Scientist: The target is the transcription elongation factor GreA/GreB C-terminal domain-containing protein from Aeribacillus.
Target sequence: MSHSTLSSLKTALREQLTLFQKQQNDRTSPIGRFYMNNQKKFLQYVRELEQLFNQEDEDIFTKVFIGATVKIVYLEEEDEETYTICFPEEADPDQGKISFLSPIGNQLLLEMRGNSIDLDIPGGKTAVKISEIHYLEK
Starting binder, a minibinder: RERLRREGETDEEREARLERELEGLDEDEIAEWFAANPEFFPGVAGPSKEMRKVILYILDPELAARLPPDPQIALKVVGRILKRREAARAAAAA

Computed backbone of the complex, before any changes:
Amino acid sequence: MSHSTLSSLKTALREQLTLFQKQQNDRTSPIGRFYMNNQKKFLQYVRELEQLFNQEDEDIFTKVFIGATVKIVYLEEEDEETYTICFPEEADPDQGKISFLSPIGNQLLLEMRGNSIDLDIPGGKTAVKISEIHYLEK
Amino acid sequence: RERLRREGETDEEREARLERELEGLDEDEIAEWFAANPEFFPGVAGPSKEMRKVILYILDPELAARLPPDPQIALKVVGRILKRREAARAAAAA
């Protein structure tokens, strides 16, 4: 990852934090809906995003924020999926783009690279491992 | 095979028919059923990936609402089937 790419990513995440703070009470926005749907996780997300900017290292790639492309391994089936966490209007499962408001997208937020979690899906929980976290320029 | 729609069928009749047709299918067969109806989901992956895509839509009603009505009916039916199967498994494990 080049210096200019990392700098652009940090700028995009700072803009995201600003947007979160501005739109928390706008019930028509995806961010306001996140707050209404899961206030606890919303506040945790904002706190974690703020903490990211207090560090100069490349910890961005260890935790899932909106904009991340995440490779997960479905442990029972031993195969993988790649999801890009995005805003609802950009969601497109054929391209692997899932909304941060969707149950799967929301469950992945703030998870760390290497973690195993039980993902809530129809039919029960399924164990997955977060194997890679990437942030794409586009 | 014509799976989504029959001439003159109401939405209610289609929902009832799809429930009968899909209820006996396992998840691989459901995935193959969706893959045979490509106007729902352009692009086809293998059965497990197709079923995961179906699940993504089931779990995100706002996303599903952007699809045409026929896919929405099919997703609603599959969602109910999976819920019943989950409940049955939980009861058997007790």
Nothing here has been tested at the bench; the structures are computed, and so is every effect on binding. The first mutant is Arg52Ala, in the binder's helix 3. How does it do?

Colleague: It ranks far lower than the parent sequence, so Arg52 stays. In the parent model, Arg52 lies against the target's Tyr74 and Glu81 and forms salt bridges with Glu77, Asp79 and Glu81. With alanine, the model finds no placement on the target that it trusts. The likely reason is charge: alanine offers nothing to pair with three acidic residues.

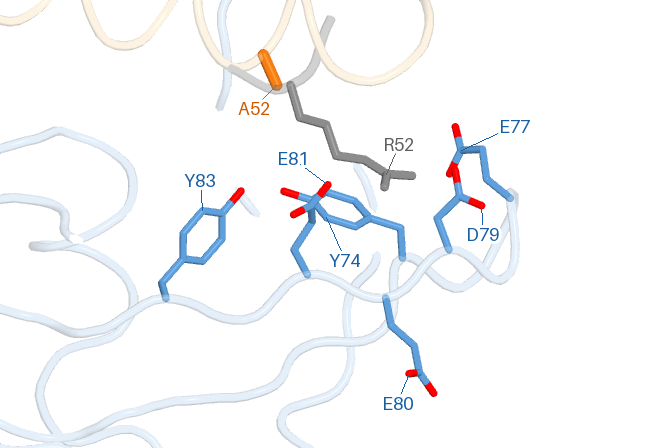
Close-up of Arg52Ala, with the old side chain in gray, the new one in orange and the target's Tyr74, Glu77, Asp79, Glu80, Glu81 and Tyr83 in blue. Dashes in these pictures mark polar contacts in a single prediction; a bond that most other predictions lack is treated as absent in the text.

Scientist: Next is Ser48Asn, one turn earlier in helix 3. What does that swap do?

Colleague: It is predicted to improve binding, and Asn48 joins the parent sequence. Ser48 only grazes the target's Asp79, whereas Asn48 rests against the target's Glu77. Asparagine is larger than serine and still polar, which probably suits this acidic patch, and it adds no negative charge.

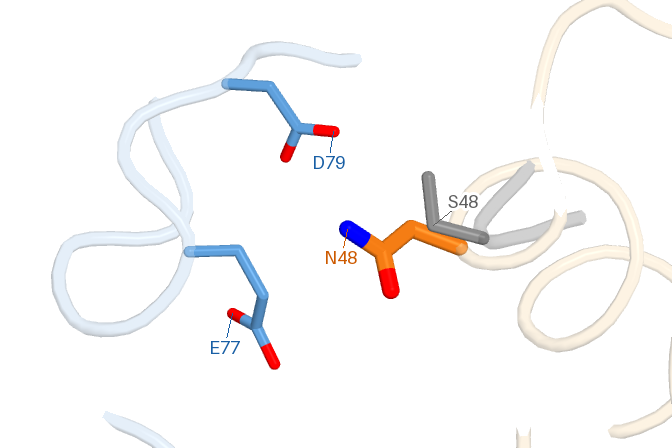
Close-up of Ser48Asn beside the target's Glu77 and Asp79.

Scientist: Now Lys53Arg, also in helix 3. The positive charge is kept. Does that hold binding steady?

Colleague: Not here: the predicted effect is negative, and lysine stays. Lys53 touches the target's Pro93 and forms a salt bridge with its Asp94. Arg53 keeps the salt bridge but loses the proline contact. Elsewhere, the binder's Glu86 ends up close to the target's Asp120, and two negative charges should repel. Either change could contribute to the lower rank.

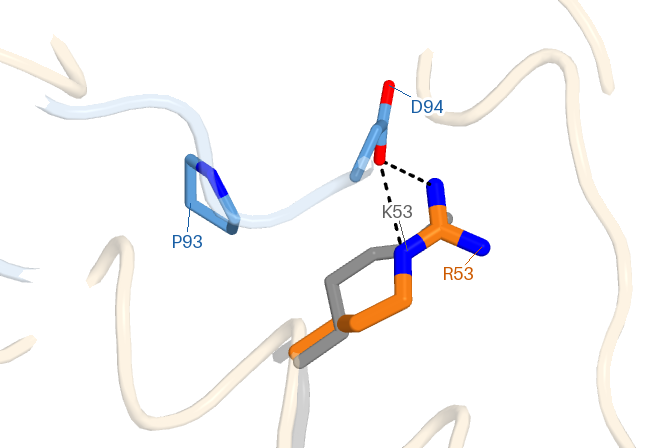
Close-up of Lys53Arg beside the target's Pro93 and Asp94.

Scientist: What about Leu56Ser, further along the same helix?

Colleague: Predicted affinity decreases sharply, and Leu56 is kept. It sits against the target's Pro93, Ile98 and Ile104, a greasy surface. The serine mutant has no reliable modelled position there. Serine is small and polar, so it presumably can't replace the hydrophobic contact that leucine supplies.

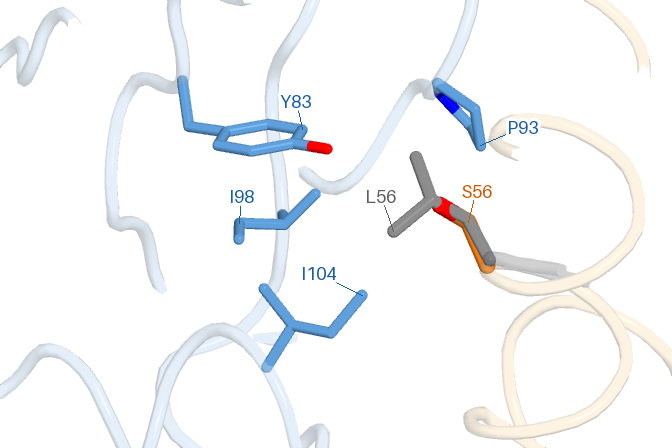
Close-up of Leu56Ser beside the target's Tyr83, Pro93, Ile98 and Ile104.

Scientist: Back to position 53, this time with Lys53Asn. Is a polar side chain enough?

Colleague: Apparently not. This mutant ranks far below the parent sequence, which keeps its lysine. The contact with the target's Pro93 and the salt bridge with Asp94 both disappear, along with any dependable pose. Asparagine is polar but uncharged, so it can't form that salt bridge, which is a plausible cause.

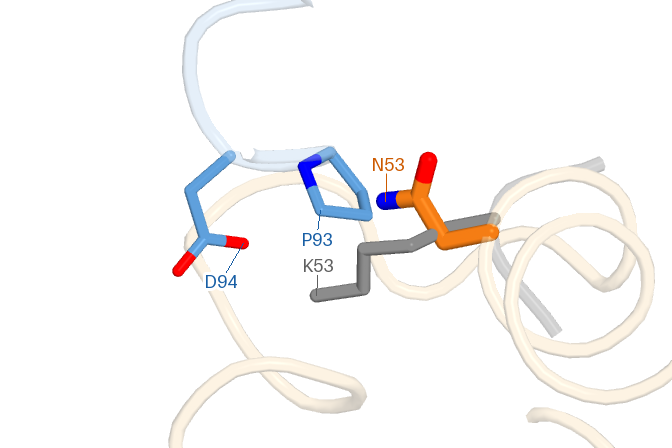
Close-up of Lys53Asn beside the target's Pro93 and Asp94.

Scientist: Then Ile58Tyr. Ile58 is in helix 3 too, but does it do much at the interface?

Colleague: Very little directly, since it only brushes the target's Pro122. Even so, the modelled interaction gets much weaker with tyrosine, and the model can't place the mutant with confidence. Isoleucine stays. Tyrosine is bulkier and aromatic, so it may simply not fit in this space, though the contacts alone don't prove that.

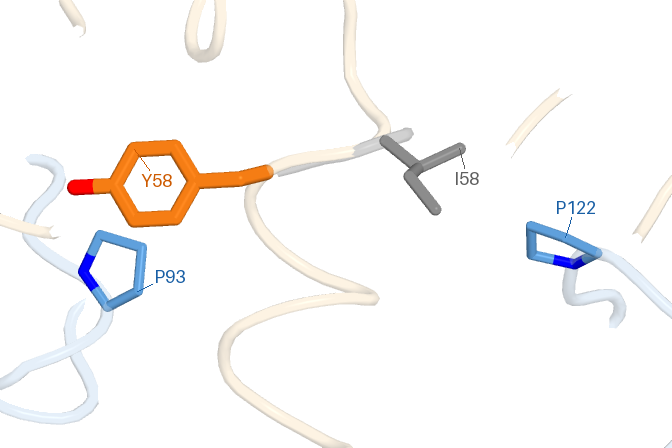
Close-up of Ile58Tyr, laid onto the earlier design's pose, with the target's Pro93 and Pro122.

Scientist: Moving to helix 5, the mutant is Leu82Met, one hydrophobic side chain for another. Does it matter?

Colleague: It is predicted to impair binding severely, so Leu82 remains. Oddly, both side chains make the same listed contact, with the target's Pro122. The contacts therefore don't explain the drop. Methionine has a different shape and is more flexible, but any link to the result is a guess.

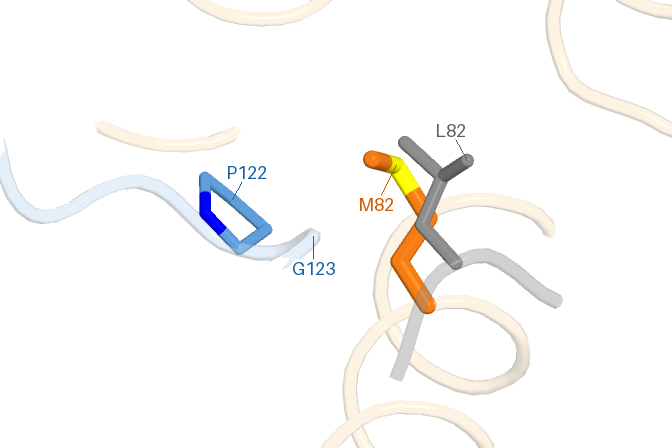
Close-up of Leu82Met beside the target's Pro122 and Gly123.

Scientist: Position 52 again, with Arg52Val. Could a hydrophobic side chain work there?

Colleague: The prediction says no: the mutant ranks far lower, and arginine stays. Valine can't form the salt bridges to the target's Glu77, Asp79 and Glu81, and the confident pose goes with them. As with alanine, the missing positive charge is the simplest explanation.

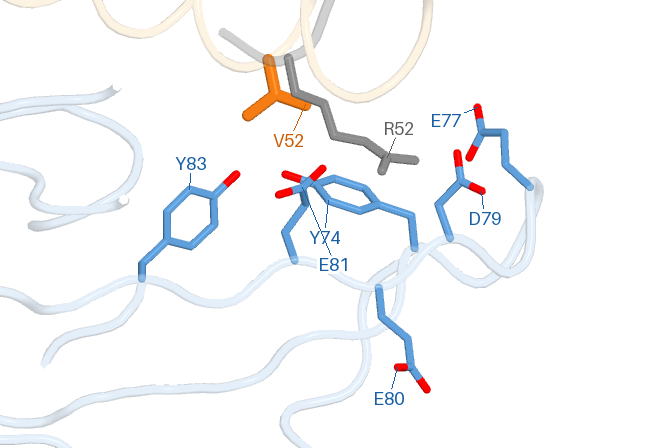
Close-up of Arg52Val beside the target's Tyr74, Glu77, Asp79, Glu80, Glu81 and Tyr83.

Scientist: And Arg52Gly, which removes the side chain altogether?

Colleague: Again the predicted effect is strongly negative, and the parent sequence is unchanged. Everything Arg52 does against the target's Tyr74 and its acidic neighbours is lost, and no credible pose replaces it. Glycine brings no charge, and it also tends to loosen helices, so two problems may be combined here.

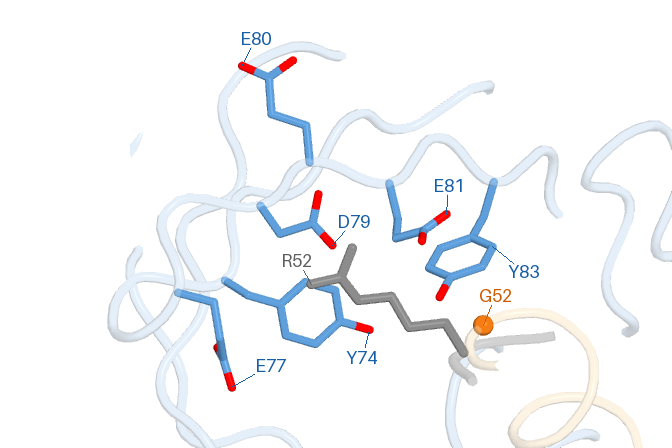
Close-up of Arg52Gly beside the target's Tyr74, Glu77, Asp79, Glu80, Glu81 and Tyr83.

Scientist: Near the end of helix 3, the swap is Leu59Ala. Leu59 touches the target's Pro103, Ile104 and Pro122. What happens when it shrinks?

Colleague: Predicted binding hardly changes, and the parent sequence keeps leucine. Ala59 still reaches the target's Ile104 and Pro122, losing only Pro103. Nearby, the binder's Leu56 gains contact with the target's Tyr83, and Ile58 with Pro122. Those gains may make up for the smaller side chain.

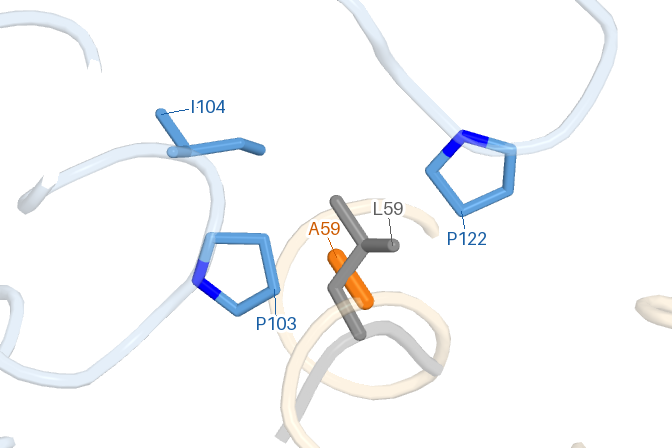
Close-up of Leu59Ala beside the target's Pro103, Ile104 and Pro122.

Scientist: One more at position 52: Arg52Tyr. Tyrosine is large and can make polar contacts. Is that sufficient?

Colleague: No, this mutant also ranks far lower, and Arg52 is retained. The model has no firm placement for it. Tyrosine has bulk but no positive charge, so size alone doesn't seem to make up for the salt bridges to the target's Glu77, Asp79 and Glu81.

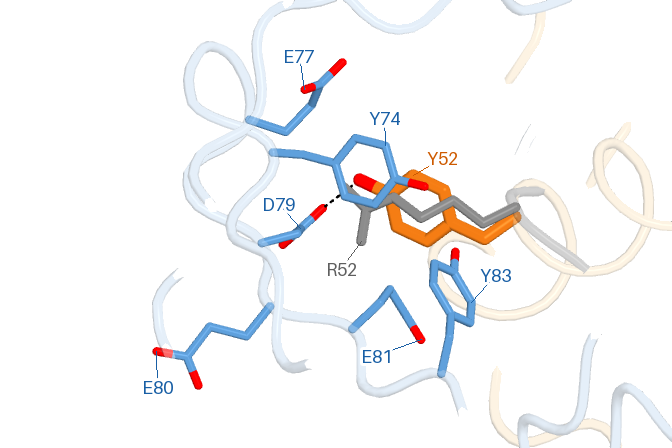
Close-up of Arg52Tyr beside the target's Tyr74, Glu77, Asp79, Glu80, Glu81 and Tyr83.

Scientist: Helix 5 again, with Leu82Lys. What does a charge do at that position?

Colleague: Predicted affinity falls a long way, and leucine stays. Leu82 rests on the target's Pro122, and the lysine mutant has no pose worth trusting. A charged side chain is a poor match for a hydrophobic contact. Since methionine fails here too, though, greasiness can't be the only requirement.

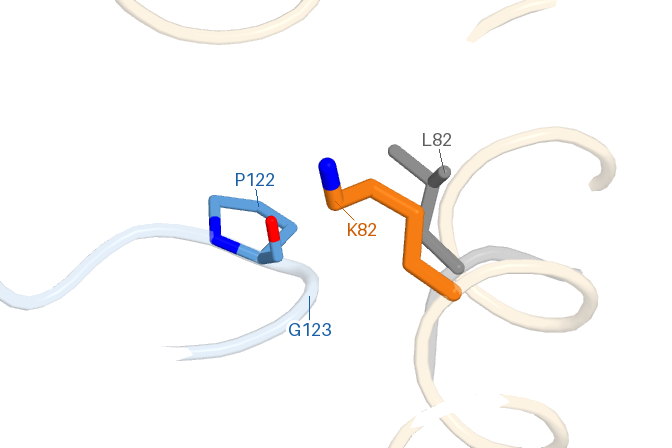
Close-up of Leu82Lys, laid onto the earlier design's pose, with the target's Pro122 and Gly123.

Scientist: In helix 4, the swap is Arg66Ile. What is lost with the arginine?

Colleague: The modelled interaction becomes far weaker, so Arg66 is kept. Its side chain hydrogen-bonds to the target's backbone at Pro88 and Ala91. Isoleucine's side chain can't hydrogen-bond, which probably explains why the mutant has no convincing pose.

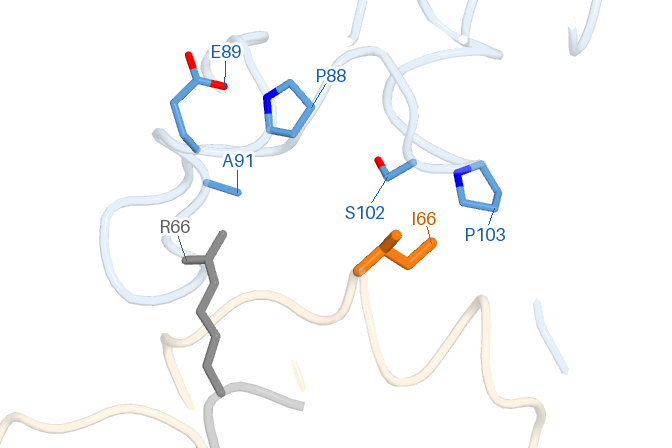
Close-up of Arg66Ile, laid onto the earlier design's pose, with the target's Pro88, Glu89, Ala91, Ser102 and Pro103.

Scientist: Leu63Phe is also in helix 4, where Leu63 meets the target's Ala91 and Pro93. Does a larger hydrophobic side chain help?

Colleague: It ranks far below the parent sequence, which keeps Leu63. The model can't settle the phenylalanine mutant on the target. Phenylalanine is still hydrophobic, so its extra bulk is the likelier problem.

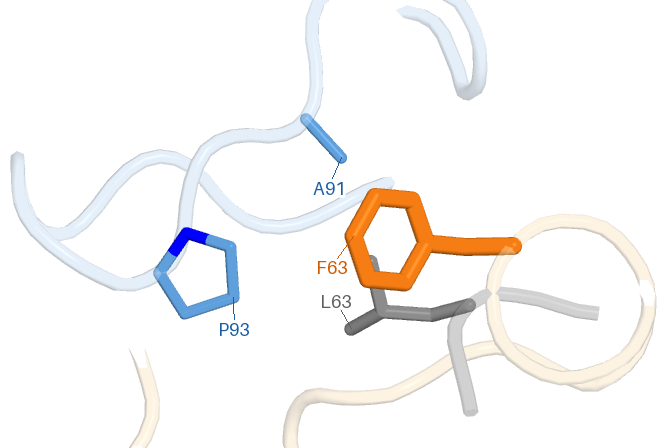
Close-up of Leu63Phe beside the target's Ala91 and Pro93.

Scientist: Position 53 once more, with Lys53Leu. Might leucine do well against the target's Pro93?

Colleague: Binding is predicted to suffer badly, and lysine stays. Leucine could in principle suit the proline, but it can't form the salt bridge with the target's Asp94, and no trusted pose emerges. Like the asparagine result, this suggests that the positive charge matters.

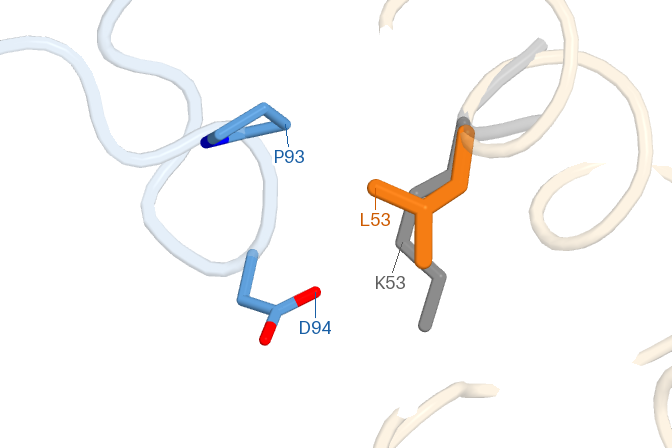
Close-up of Lys53Leu beside the target's Pro93 and Asp94.

Scientist: Now the opposite change at position 63: Leu63Ala. What does a smaller side chain do?

Colleague: This one ranks higher, and Ala63 enters the parent sequence. Ala63 keeps the contact with the target's Pro93 but gives up Ala91. Around it, the binder's Lys53 now also touches the target's Asp94, Leu56 reaches Tyr83, and Arg89 meets Gly123. There are losses as well: Lys49's salt bridge with the target's Glu81 and Glu86's contact with Gly123. The smaller side chain may let the helices sit better, but the contacts can't settle that.

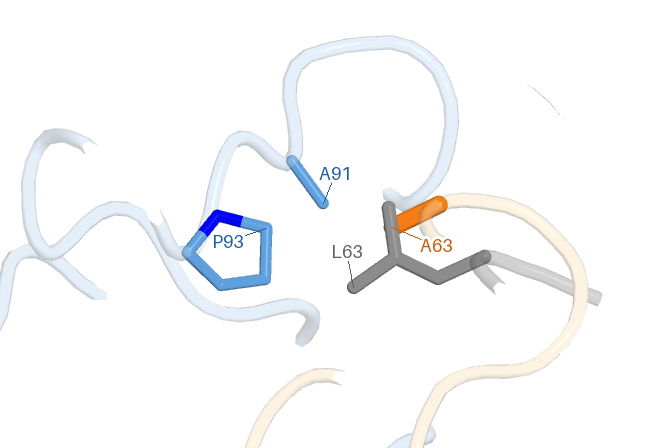
Close-up of Leu63Ala beside the target's Ala91 and Pro93.

Scientist: With Ala63 in place, Lys53Arg is tried again. Is the result the same as before?

Colleague: No, this time it is a near tie with the parent sequence, which keeps lysine. Arg53 now matches Lys53 contact for contact: it touches the target's Pro93 and Asp94 and forms the salt bridge with Asp94. Earlier, arginine lost the proline. Keeping both contacts may be why the penalty disappears.

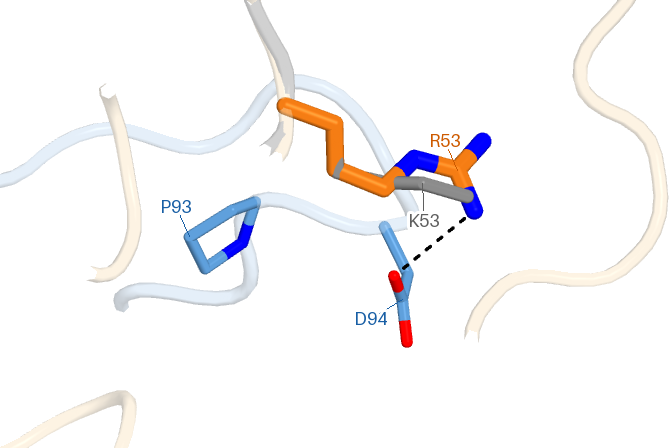
Close-up of Lys53Arg beside the target's Pro93 and Asp94.

Scientist: Next, Leu56Trp. Leu56 now touches the target's Tyr83, Pro93, Ile98 and Ile104. Can tryptophan cover more?

Colleague: It is predicted to impair binding greatly, and leucine stays. The tryptophan mutant gets no dependable pose. Tryptophan is hydrophobic but much larger, so it is probably too big for the space that leucine fills.

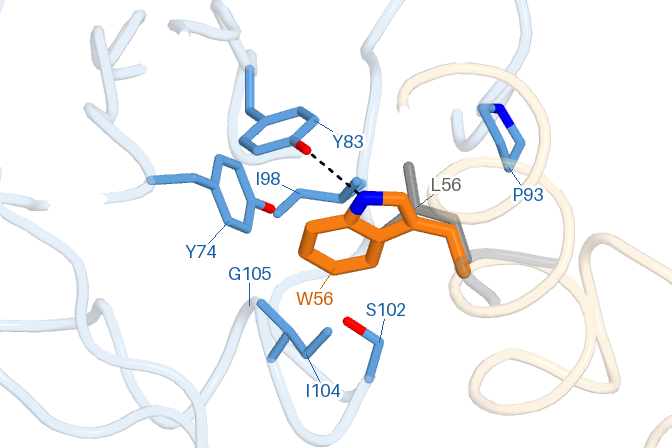
Close-up of Leu56Trp beside the target's Tyr74, Tyr83, Pro93, Ile98, Ser102, Ile104 and Gly105.

Scientist: Last, Asp26Ser, in a loop. Does it touch the target?

Colleague: Neither residue makes a steady contact with the target, and the predicted effect is negligible. The parent sequence keeps Asp26. A position away from the interface would be expected to have little influence.

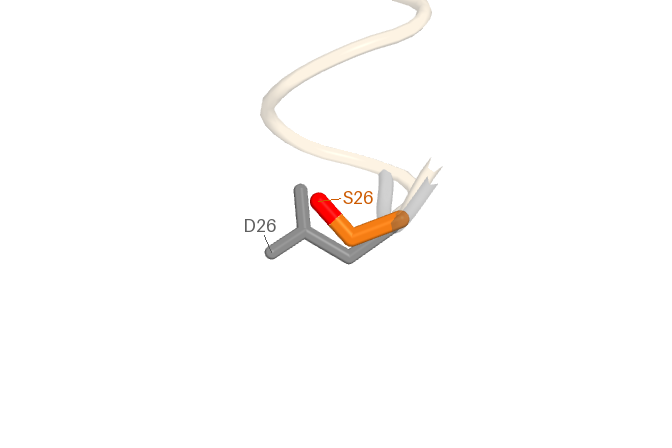
Close-up of Asp26Ser, with no target residue close enough to be drawn.

Scientist: So which design comes out on top?

Colleague: The parent sequence as it now stands, which is the start plus Ser48Asn/Leu63Ala. It ranks far above the start, and its predicted interface is confident.
Final sequence: RERLRREGETDEEREARLERELEGLDEDEIAEWFAANPEFFPGVAGPNKEMRKVILYILDPEAAARLPPDPQIALKVVGRILKRREAARAAAAA

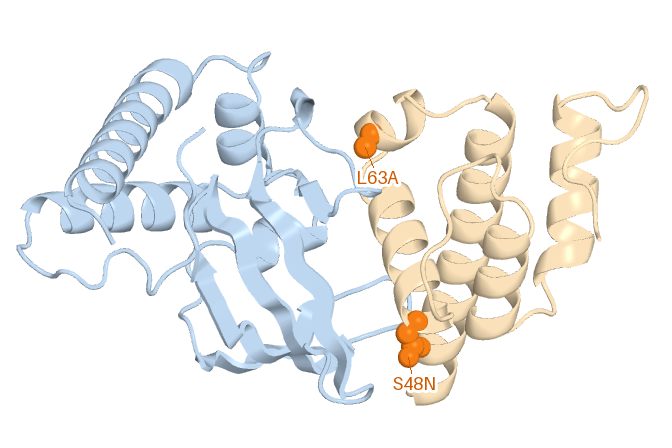
The whole final complex, with the target in pale blue, the binder in pale orange, and the side chains that differ from the start, Asn48 and Ala63, as orange spheres.

Scientist: What does this target seem to want from a binder?

Colleague: Mostly, the predictions favor a helix 3 that matches charge with charge and grease with grease. Position 52 needs arginine, facing the target's Glu77, Asp79 and Glu81; alanine, valine, glycine and tyrosine all fail there. Position 53 needs a positive charge near Asp94. Lysine is the safer choice, since arginine ranks lower in one background and level in the other. At position 48, asparagine is favored over serine.

Scientist: And the hydrophobic positions?

Colleague: Position 56 favors leucine against the target's Tyr83, Pro93, Ile98 and Ile104, with serine and tryptophan both predicted to be much worse. Position 82 favors leucine by Pro122, for reasons the contacts don't show. Position 59 tolerates alanine. Position 63 prefers alanine to leucine, and phenylalanine does badly. In helix 4, Arg66 should stay for its hydrogen bonding to the target's backbone.

Scientist: What should be avoided?

Colleague: The predictions count against removing positive charge beside the target's acidic residues, and against adding bulk at positions 56, 58 and 63. One loose end is the binder's Glu86, which sits near the target's Asp120 in the final model. Like charges there look unfavorable, but no swap at that position was tried, so it remains an open question.